# Mutations in a minibinder designed against an ArsR family regulator

The target is an ArsR family transcriptional regulator from Nitrospirota.

Target sequence: MEEHDAEFRRSILDYLVHHPGAKDTQEGVLNWWITAPCLDEGAERLAIEALDKLVAQGWVLKRDTSNQPIYSLNHAHLKEIRTFLTQDGNETRTS

Starting binder sequence: SNMTAEEVKKLLVELAKAGKLSYEELQAIRRALRASGVYTDEEIQEIYQAASEVIDELDKAAQ

All structures and outcomes below are computational predictions, and none has been confirmed by experiment.

## Arg30 to Lys, Arg34 to Met, Ile44 to Val and Glu53 to Thr

This candidate ranks far worse than the starting design, which remains the incumbent. Originally, binder Arg30 and Arg34 in helix 2 and Ile44 in helix 3 all lie against target Trp32. Arg30 also forms a salt bridge with target Asp24, and Arg34 hydrogen-bonds to the backbone of target Asn31, while binder Glu53 has no regular partner. The mutant cannot be placed reliably, so disruption around Trp32 is only an inference.

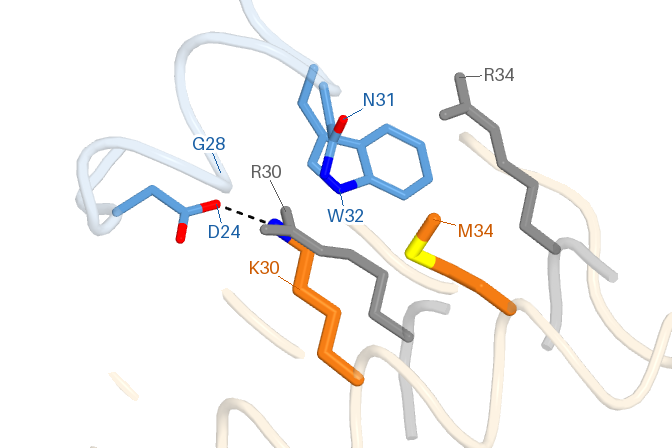
Binder Arg30 to Lys and Arg34 to Met, with old side chains gray, new ones orange, and target Asp24, Asn31 and Trp32 blue. The close-ups each come from a single predicted structure, whose polar contacts are dashed; the text goes by what most predictions agree on, which may be fewer bonds.

## Arg30 to Asn, Arg31 to Lys, Asp41 to Glu and Asp56 to Val

Predicted affinity falls sharply, and no dependable binding arrangement emerges. In the incumbent, binder Arg30 pairs with target Asp24, binder Arg31 with target Glu27, and binder Asp56 with target Lys23 and Arg63. Binder Asp41 rests against target Trp32. Asparagine and valine remove charges that complement the target, a plausible cost, although the conservative mutations may contribute too.

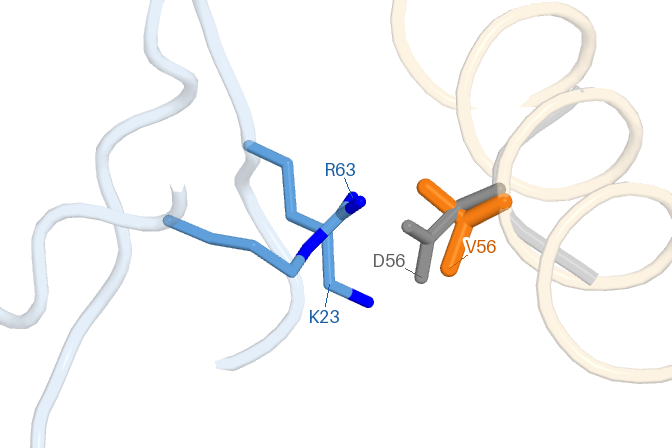
Binder Asp56 to Val, laid onto the incumbent's pose beside target Lys23 and Arg63.

## Met3 to Leu, Glu24 to Ser, Gln27 to Thr and Asp59 to Glu

The combination comes out behind in the prediction. Of these binder positions, only Gln27 in helix 2 consistently engages the target, hydrogen-bonding to its Asp24 and Thr25. Threonine loses those bonds, probably because it is too short to reach. Binder Tyr23 also loses its contact with target Ile70.

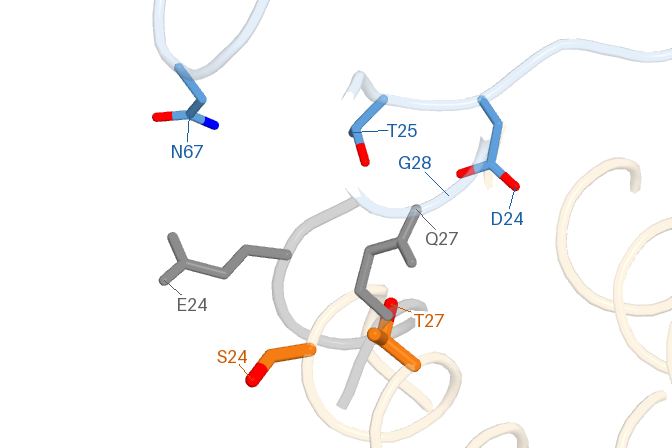
Binder Gln27 to Thr and Glu24 to Ser, with target Asp24, Thr25 and Asn67.

## Arg30 to Ala, Arg34 to Ile, Tyr48 to His and Gln49 to Arg

By the model, this candidate is much less likely to bind, and its position on the target is uncertain. Besides removing the arginines next to target Trp32, it alters hydrogen-bonding residues in helix 3: Tyr48, which reaches target Asp24, and Gln49, which reaches the backbone of target Lys23. Their separate effects cannot be resolved.

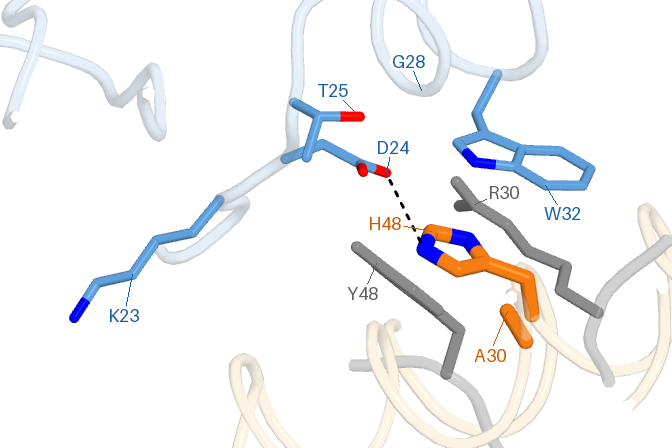
Binder Tyr48 to His and Arg30 to Ala, with target Lys23, Asp24 and Trp32.

## Arg30 to Met

Methionine at binder position 30 is enough to make the design rank far worse, with no reliable placement. It offers a long nonpolar chain that could in principle cover target Trp32, but no charge for target Asp24. This suggests that arginine is valuable because it supplies packing and a salt bridge together.

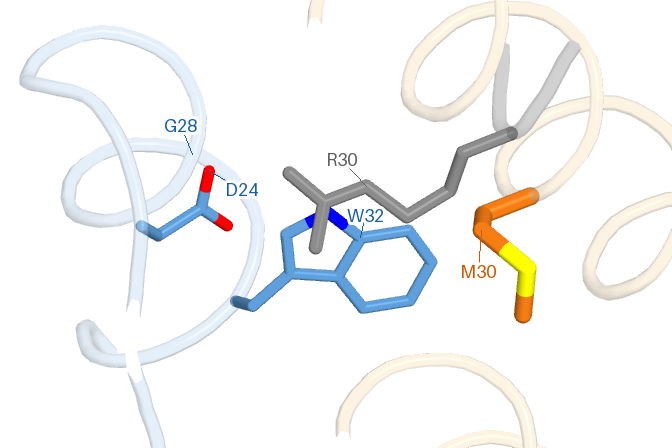
Binder Arg30 to Met, with target Asp24, Gly28 and Trp32.

## Gln45 to Leu and Tyr48 to Lys

This helix 3 pair is predicted to bind worse, and the binder shifts on the target. Gln45 hydrogen-bonds to target Tyr15 and lies against target Trp32, whereas leucine only grazes target His19. Lys48 gives up the tyrosine's bond to target Asp24 and settles against Tyr15 and Trp32, bonding to the latter's backbone. New contacts elsewhere with target Lys23 and Asn67 apparently do not compensate.

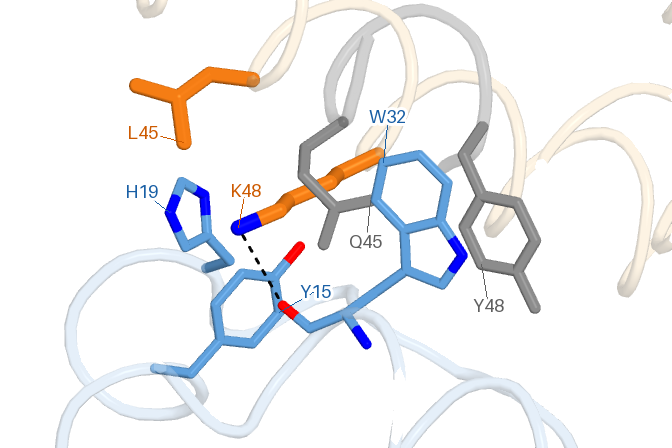
Binder Tyr48 to Lys and Gln45 to Leu, with the old binder laid onto the new pose beside target Tyr15, His19 and Trp32.

## Asp41 to Lys

Reversing this charge in helix 3 lowers predicted affinity. Lysine still meets target Trp32, but binder Arg34 loses its hydrogen bond to the backbone of target Asn31. One possibility is that the aspartate helps to position the arginine, which a positive side chain would repel.

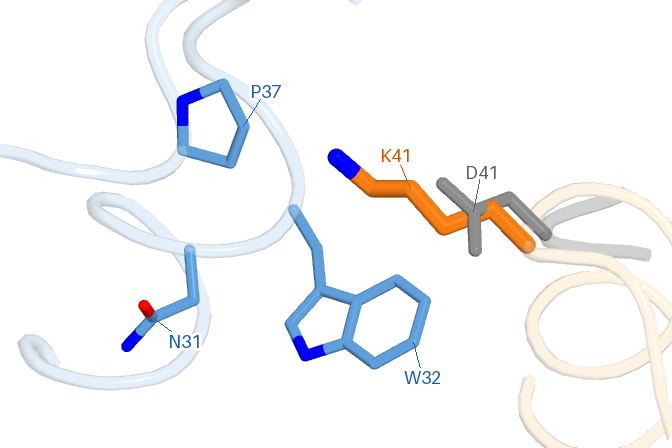
Binder Asp41 to Lys, with target Asn31, Trp32 and Pro37.

## Tyr23 to Leu, Glu24 to Ala, Tyr48 to Ile and Glu53 to Asp

The candidate ranks better and becomes the incumbent, carrying all four mutations forward. In helix 2, Leu23 keeps the tyrosine's contact with target Ile70 and adds target Thr25, while Ala24 brushes target Gln68. In helix 3, Asp53 gains a salt bridge with target Lys23, and binder Asp59 and Lys60 settle against target Thr65 and Arg63, respectively.

These gains appear to outweigh the hydrogen bonds lost from binder Tyr48 to target Asp24 and from binder Arg34 to target Asn31. Branched leucine may fit the small nonpolar patch better than an aromatic ring, but no mutation is tested alone.

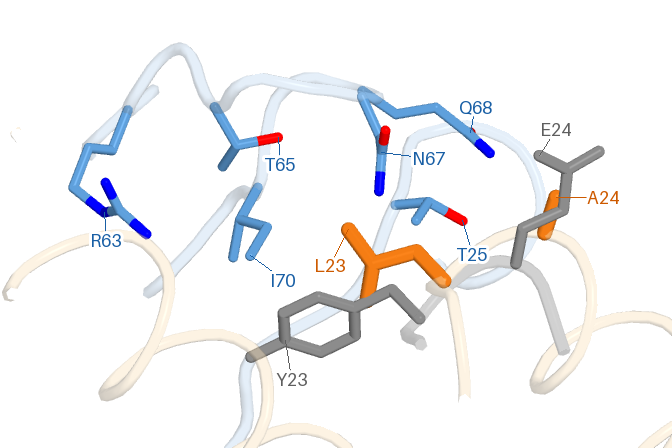
Binder Tyr23 to Leu and Glu24 to Ala, with target Thr25, Gln68 and Ile70.

## Leu23 to Tyr, Ala32 to Glu, Ile44 to Val and Ile48 to Tyr

Against the new incumbent, predicted affinity falls steeply. Binder Tyr48 recovers its hydrogen bond to target Asp24, but Tyr23 keeps only target Ile70 of leucine's partners, and binder Asp59 loses a salt bridge with target Arg63. Binder Val44 still meets target Trp32, and binder position 32 stays out of the interface. Restoring the Asp24 bond is evidently insufficient in this combination.

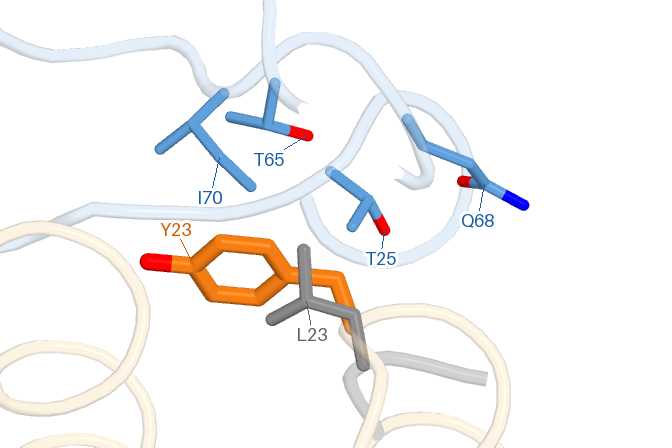
Binder Leu23 to Tyr, with target Thr25, Thr65, Gln68 and Ile70.

## Ser22 to Thr and Ala32 to Gly

This pair comes out ahead in the prediction, and both mutations join the incumbent. Binder position 22, in the loop before helix 2, only skims target Asn67 with either side chain. Position 32, within helix 2, has no lasting target contact before or after. The contacts do not explain the gain.

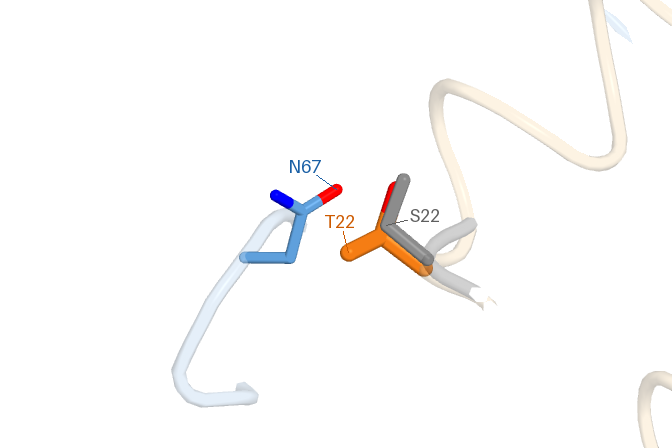
Binder Ser22 to Thr, with target Asn67.

## Gln45 to Arg

With arginine at position 45, the binder is predicted to bind far worse. Glutamine's hydrogen bond to target Tyr15 and its packing against target Trp32 give way to glancing contacts, although binder Gln27 gains a bond to target Asp24. The longer, charged side chain seems poorly suited to this aromatic site.

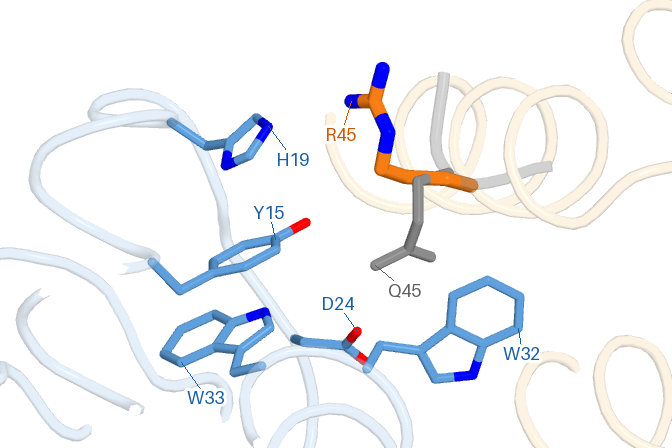
Binder Gln45 to Arg, with target Tyr15, His19 and Trp32.

## Gln45 to Asp

Aspartate at the same position also ranks far worse, and the model cannot settle on a placement. It is shorter than glutamine, negatively charged, and lacks the amide's hydrogen-bond donor. Together with the arginine and leucine candidates, this points to a preference for a neutral polar group of glutamine's reach.

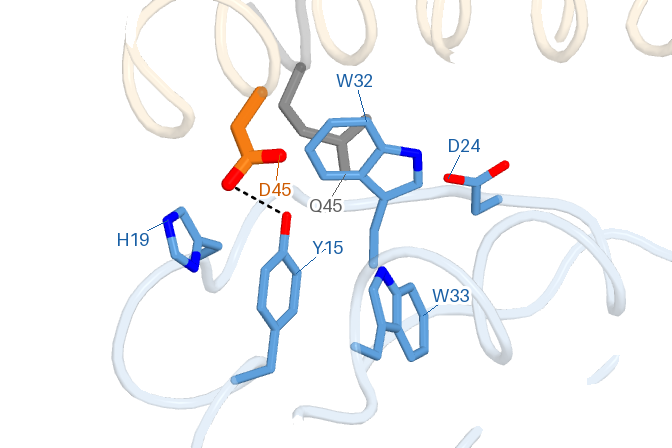
Binder Gln45 to Asp, with target Tyr15, His19 and Trp32.

## Arg34 to Pro and Asp41 to Phe

The model finds this candidate much less likely to bind and gives no trustworthy complex. Both original binder residues flank target Trp32. Proline may distort helix 2, and phenylalanine may crowd the tryptophan from helix 3, but either or both could be responsible.

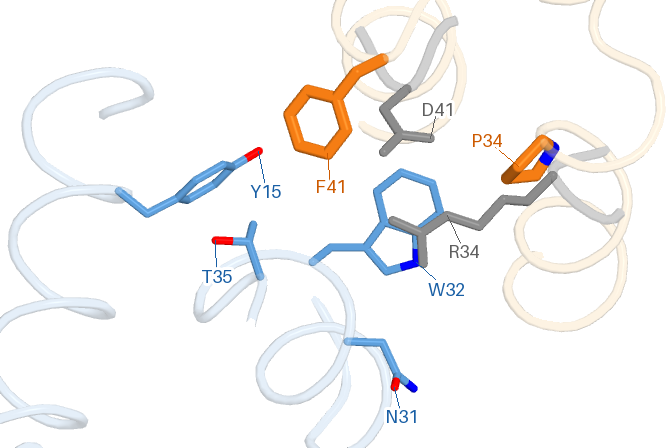
Binder Asp41 to Phe and Arg34 to Pro, with target Tyr15, Asn31 and Trp32.

## Leu23 to Tyr and Asp53 to Glu

Restoring these starting residues puts the candidate far behind in the prediction. Binder Tyr23 retains target Ile70 but loses target Thr25 and Gln68, and binder Glu53 lacks the salt bridge to target Lys23. Binder Asp56 also parts from target Ile70, and Asp59 from target Thr65 and the Ser66 backbone. The pair may therefore influence how the far end of helix 3 sits.

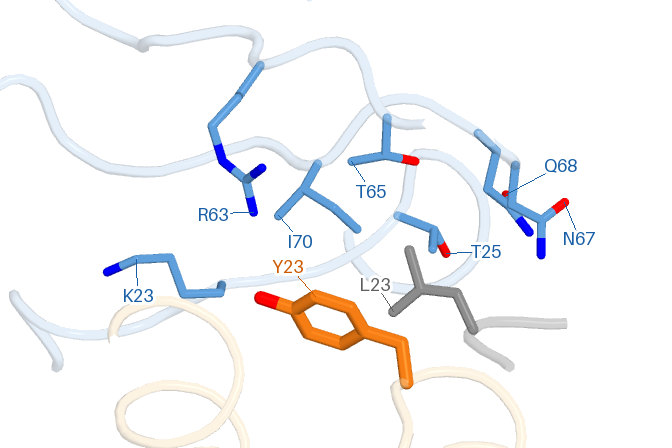
Binder Leu23 to Tyr, with target Thr25, Asn67, Gln68 and Ile70.

## Ser52 to Ile

Predicted affinity rises with isoleucine at this helix 3 position, and the candidate becomes the incumbent. Serine scarcely reaches target Lys23, whereas isoleucine fits against both Lys23 and the neighbouring Asp24. Binder Gln27 gains a hydrogen bond to Asp24 and contact with target Glu27, and binder Gln49 closes against Lys23. Binder Asp53 loses its salt bridge, so filling this space seems to be worth more than that pairing. Even charged residues have hydrocarbon portions that a nonpolar side chain can cover.

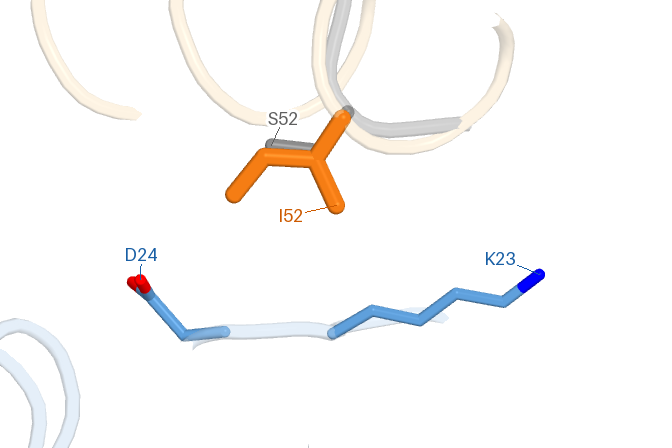
Binder Ser52 to Ile, with target Lys23 and Asp24.

## Asp59 to Leu

Leucine here leaves the ranking essentially unchanged and is not kept. Binder Asp59, late in helix 3, forms a salt bridge with target Arg63, hydrogen-bonds to target Ser66 and touches target Thr65. Leucine exchanges the polar interactions for packing against Thr65 and target Asn67. The exchange may be even, or this position may contribute little.

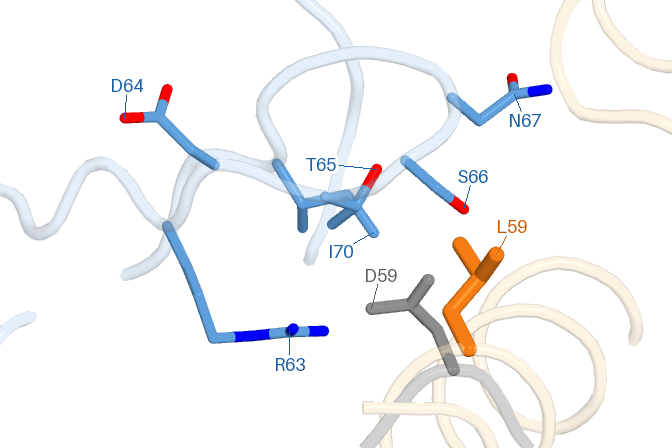
Binder Asp59 to Leu, with target Arg63, Thr65, Ser66 and Asn67.

## Val8 to Ile, Leu23 to Tyr, Ile52 to Phe and Asp53 to Glu

This candidate ranks far worse despite several new contacts. Binder Tyr23 trades target Thr25 and Gln68 for Thr65, binder Phe52 extends to Thr25, and binder Glu53 pairs with target Lys23. Position 8 in helix 1 remains outside the interface. However, binder Gln27 loses its bond to target Asp24, and Gln49 its packing against target Ala22 and Lys23. The larger rings may displace these neighbours.

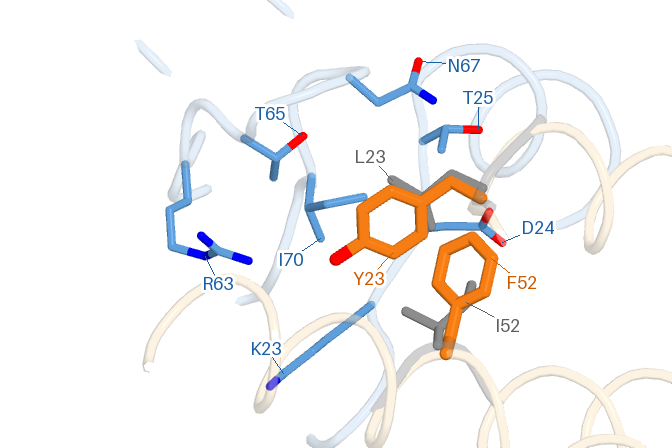
Binder Leu23 to Tyr and Ile52 to Phe, with target Lys23, Asp24, Thr25 and Ile70.

## Leu23 to Phe, Asp41 to Thr, Ile44 to Phe and Asp56 to Phe

The predicted affinity drops by a wide margin. Binder Phe56 lies against target Lys23 and Arg63 but cannot replace aspartate's salt bridges, and binder Phe23 loses target Asn67 and Gln68. Target Trp32 keeps contact with binder Phe44 but loses binder positions 41 and 45, and Gln45 switches its hydrogen bond from target Tyr15 to His19. Added bulk appears to unsettle several regions at once.

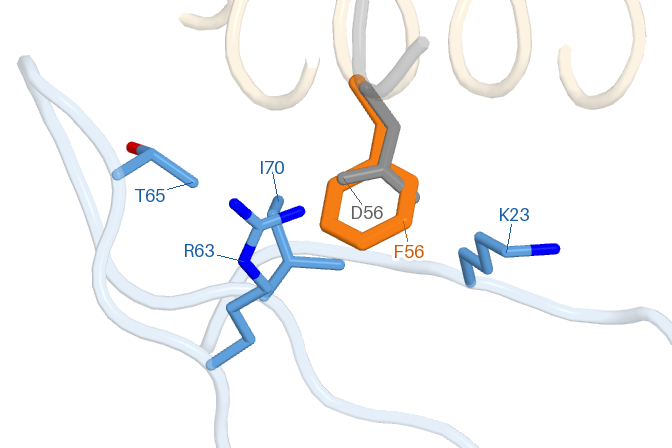
Binder Asp56 to Phe, with target Lys23, Arg63, Thr65 and Ile70.

## Leu23 to Gln and Ile44 to Met

The pair is predicted to bind much worse. Of leucine's partners, binder Gln23 keeps only target Thr25. Binder Met44 no longer holds against target Trp32, and binder Asp41 and Gln45 lose the ring as well. Flexible side chains may be poor substitutes for compact, branched ones here, although their effects are not separated.

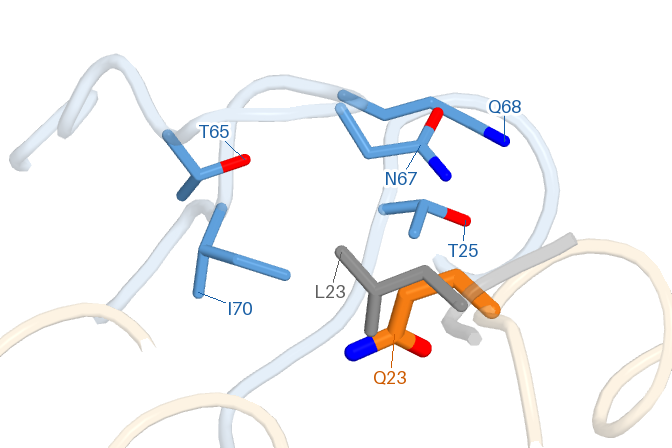
Binder Leu23 to Gln, with target Thr25, Asn67, Gln68 and Ile70.

## The resulting design and its interface

The best design overall is the incumbent established by Ser52 to Ile. It also carries Ser22 to Thr, Tyr23 to Leu, Glu24 to Ala, Ala32 to Gly, Tyr48 to Ile and Glu53 to Asp. It ranks far better than the start, and its interface is predicted with confidence.

Final binder sequence: SNMTAEEVKKLLVELAKAGKLTLAELQAIRRGLRASGVYTDEEIQEIIQAAIDVIDELDKAAQ

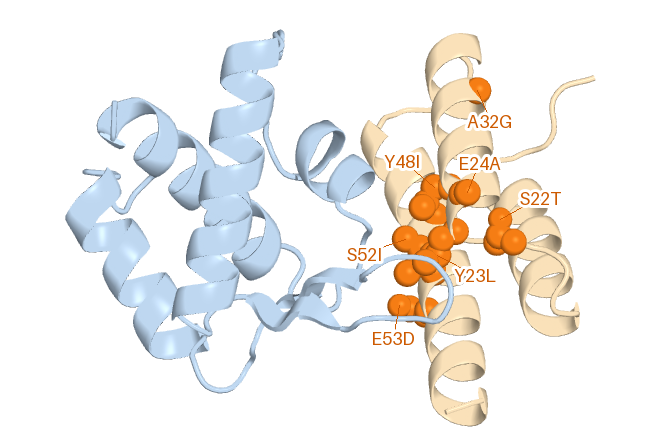
The final complex, with the target pale blue, the binder pale orange, and side chains that differ from the start as orange spheres.

The predictions favor a binder that surrounds target Trp32 with Arg30, Arg34, Asp41, Ile44 and Gln45. Single mutations give the clearest support to arginine at 30, which also pairs with target Asp24, and glutamine at 45, which bonds to target Tyr15. They also favor aspartate over lysine at 41.

Branched nonpolar side chains are favored at binder position 52, against target Lys23 and Asp24, and probably at 23, against target Thr25 and Ile70. Evidence from combined mutations supports keeping binder Gln27 for target Asp24 and Thr25, binder Arg31 for target Glu27, and binder Asp56 for target Lys23 and Arg63. Binder position 59 accepts either aspartate or leucine.

The changes to avoid, by these predictions, are removing the charge at binder position 30, introducing one at 45, and loosening the packing around target Trp32. Aromatic rings at binder positions 23, 44, 52 and 56 also look unfavorable, though they are only introduced alongside other mutations.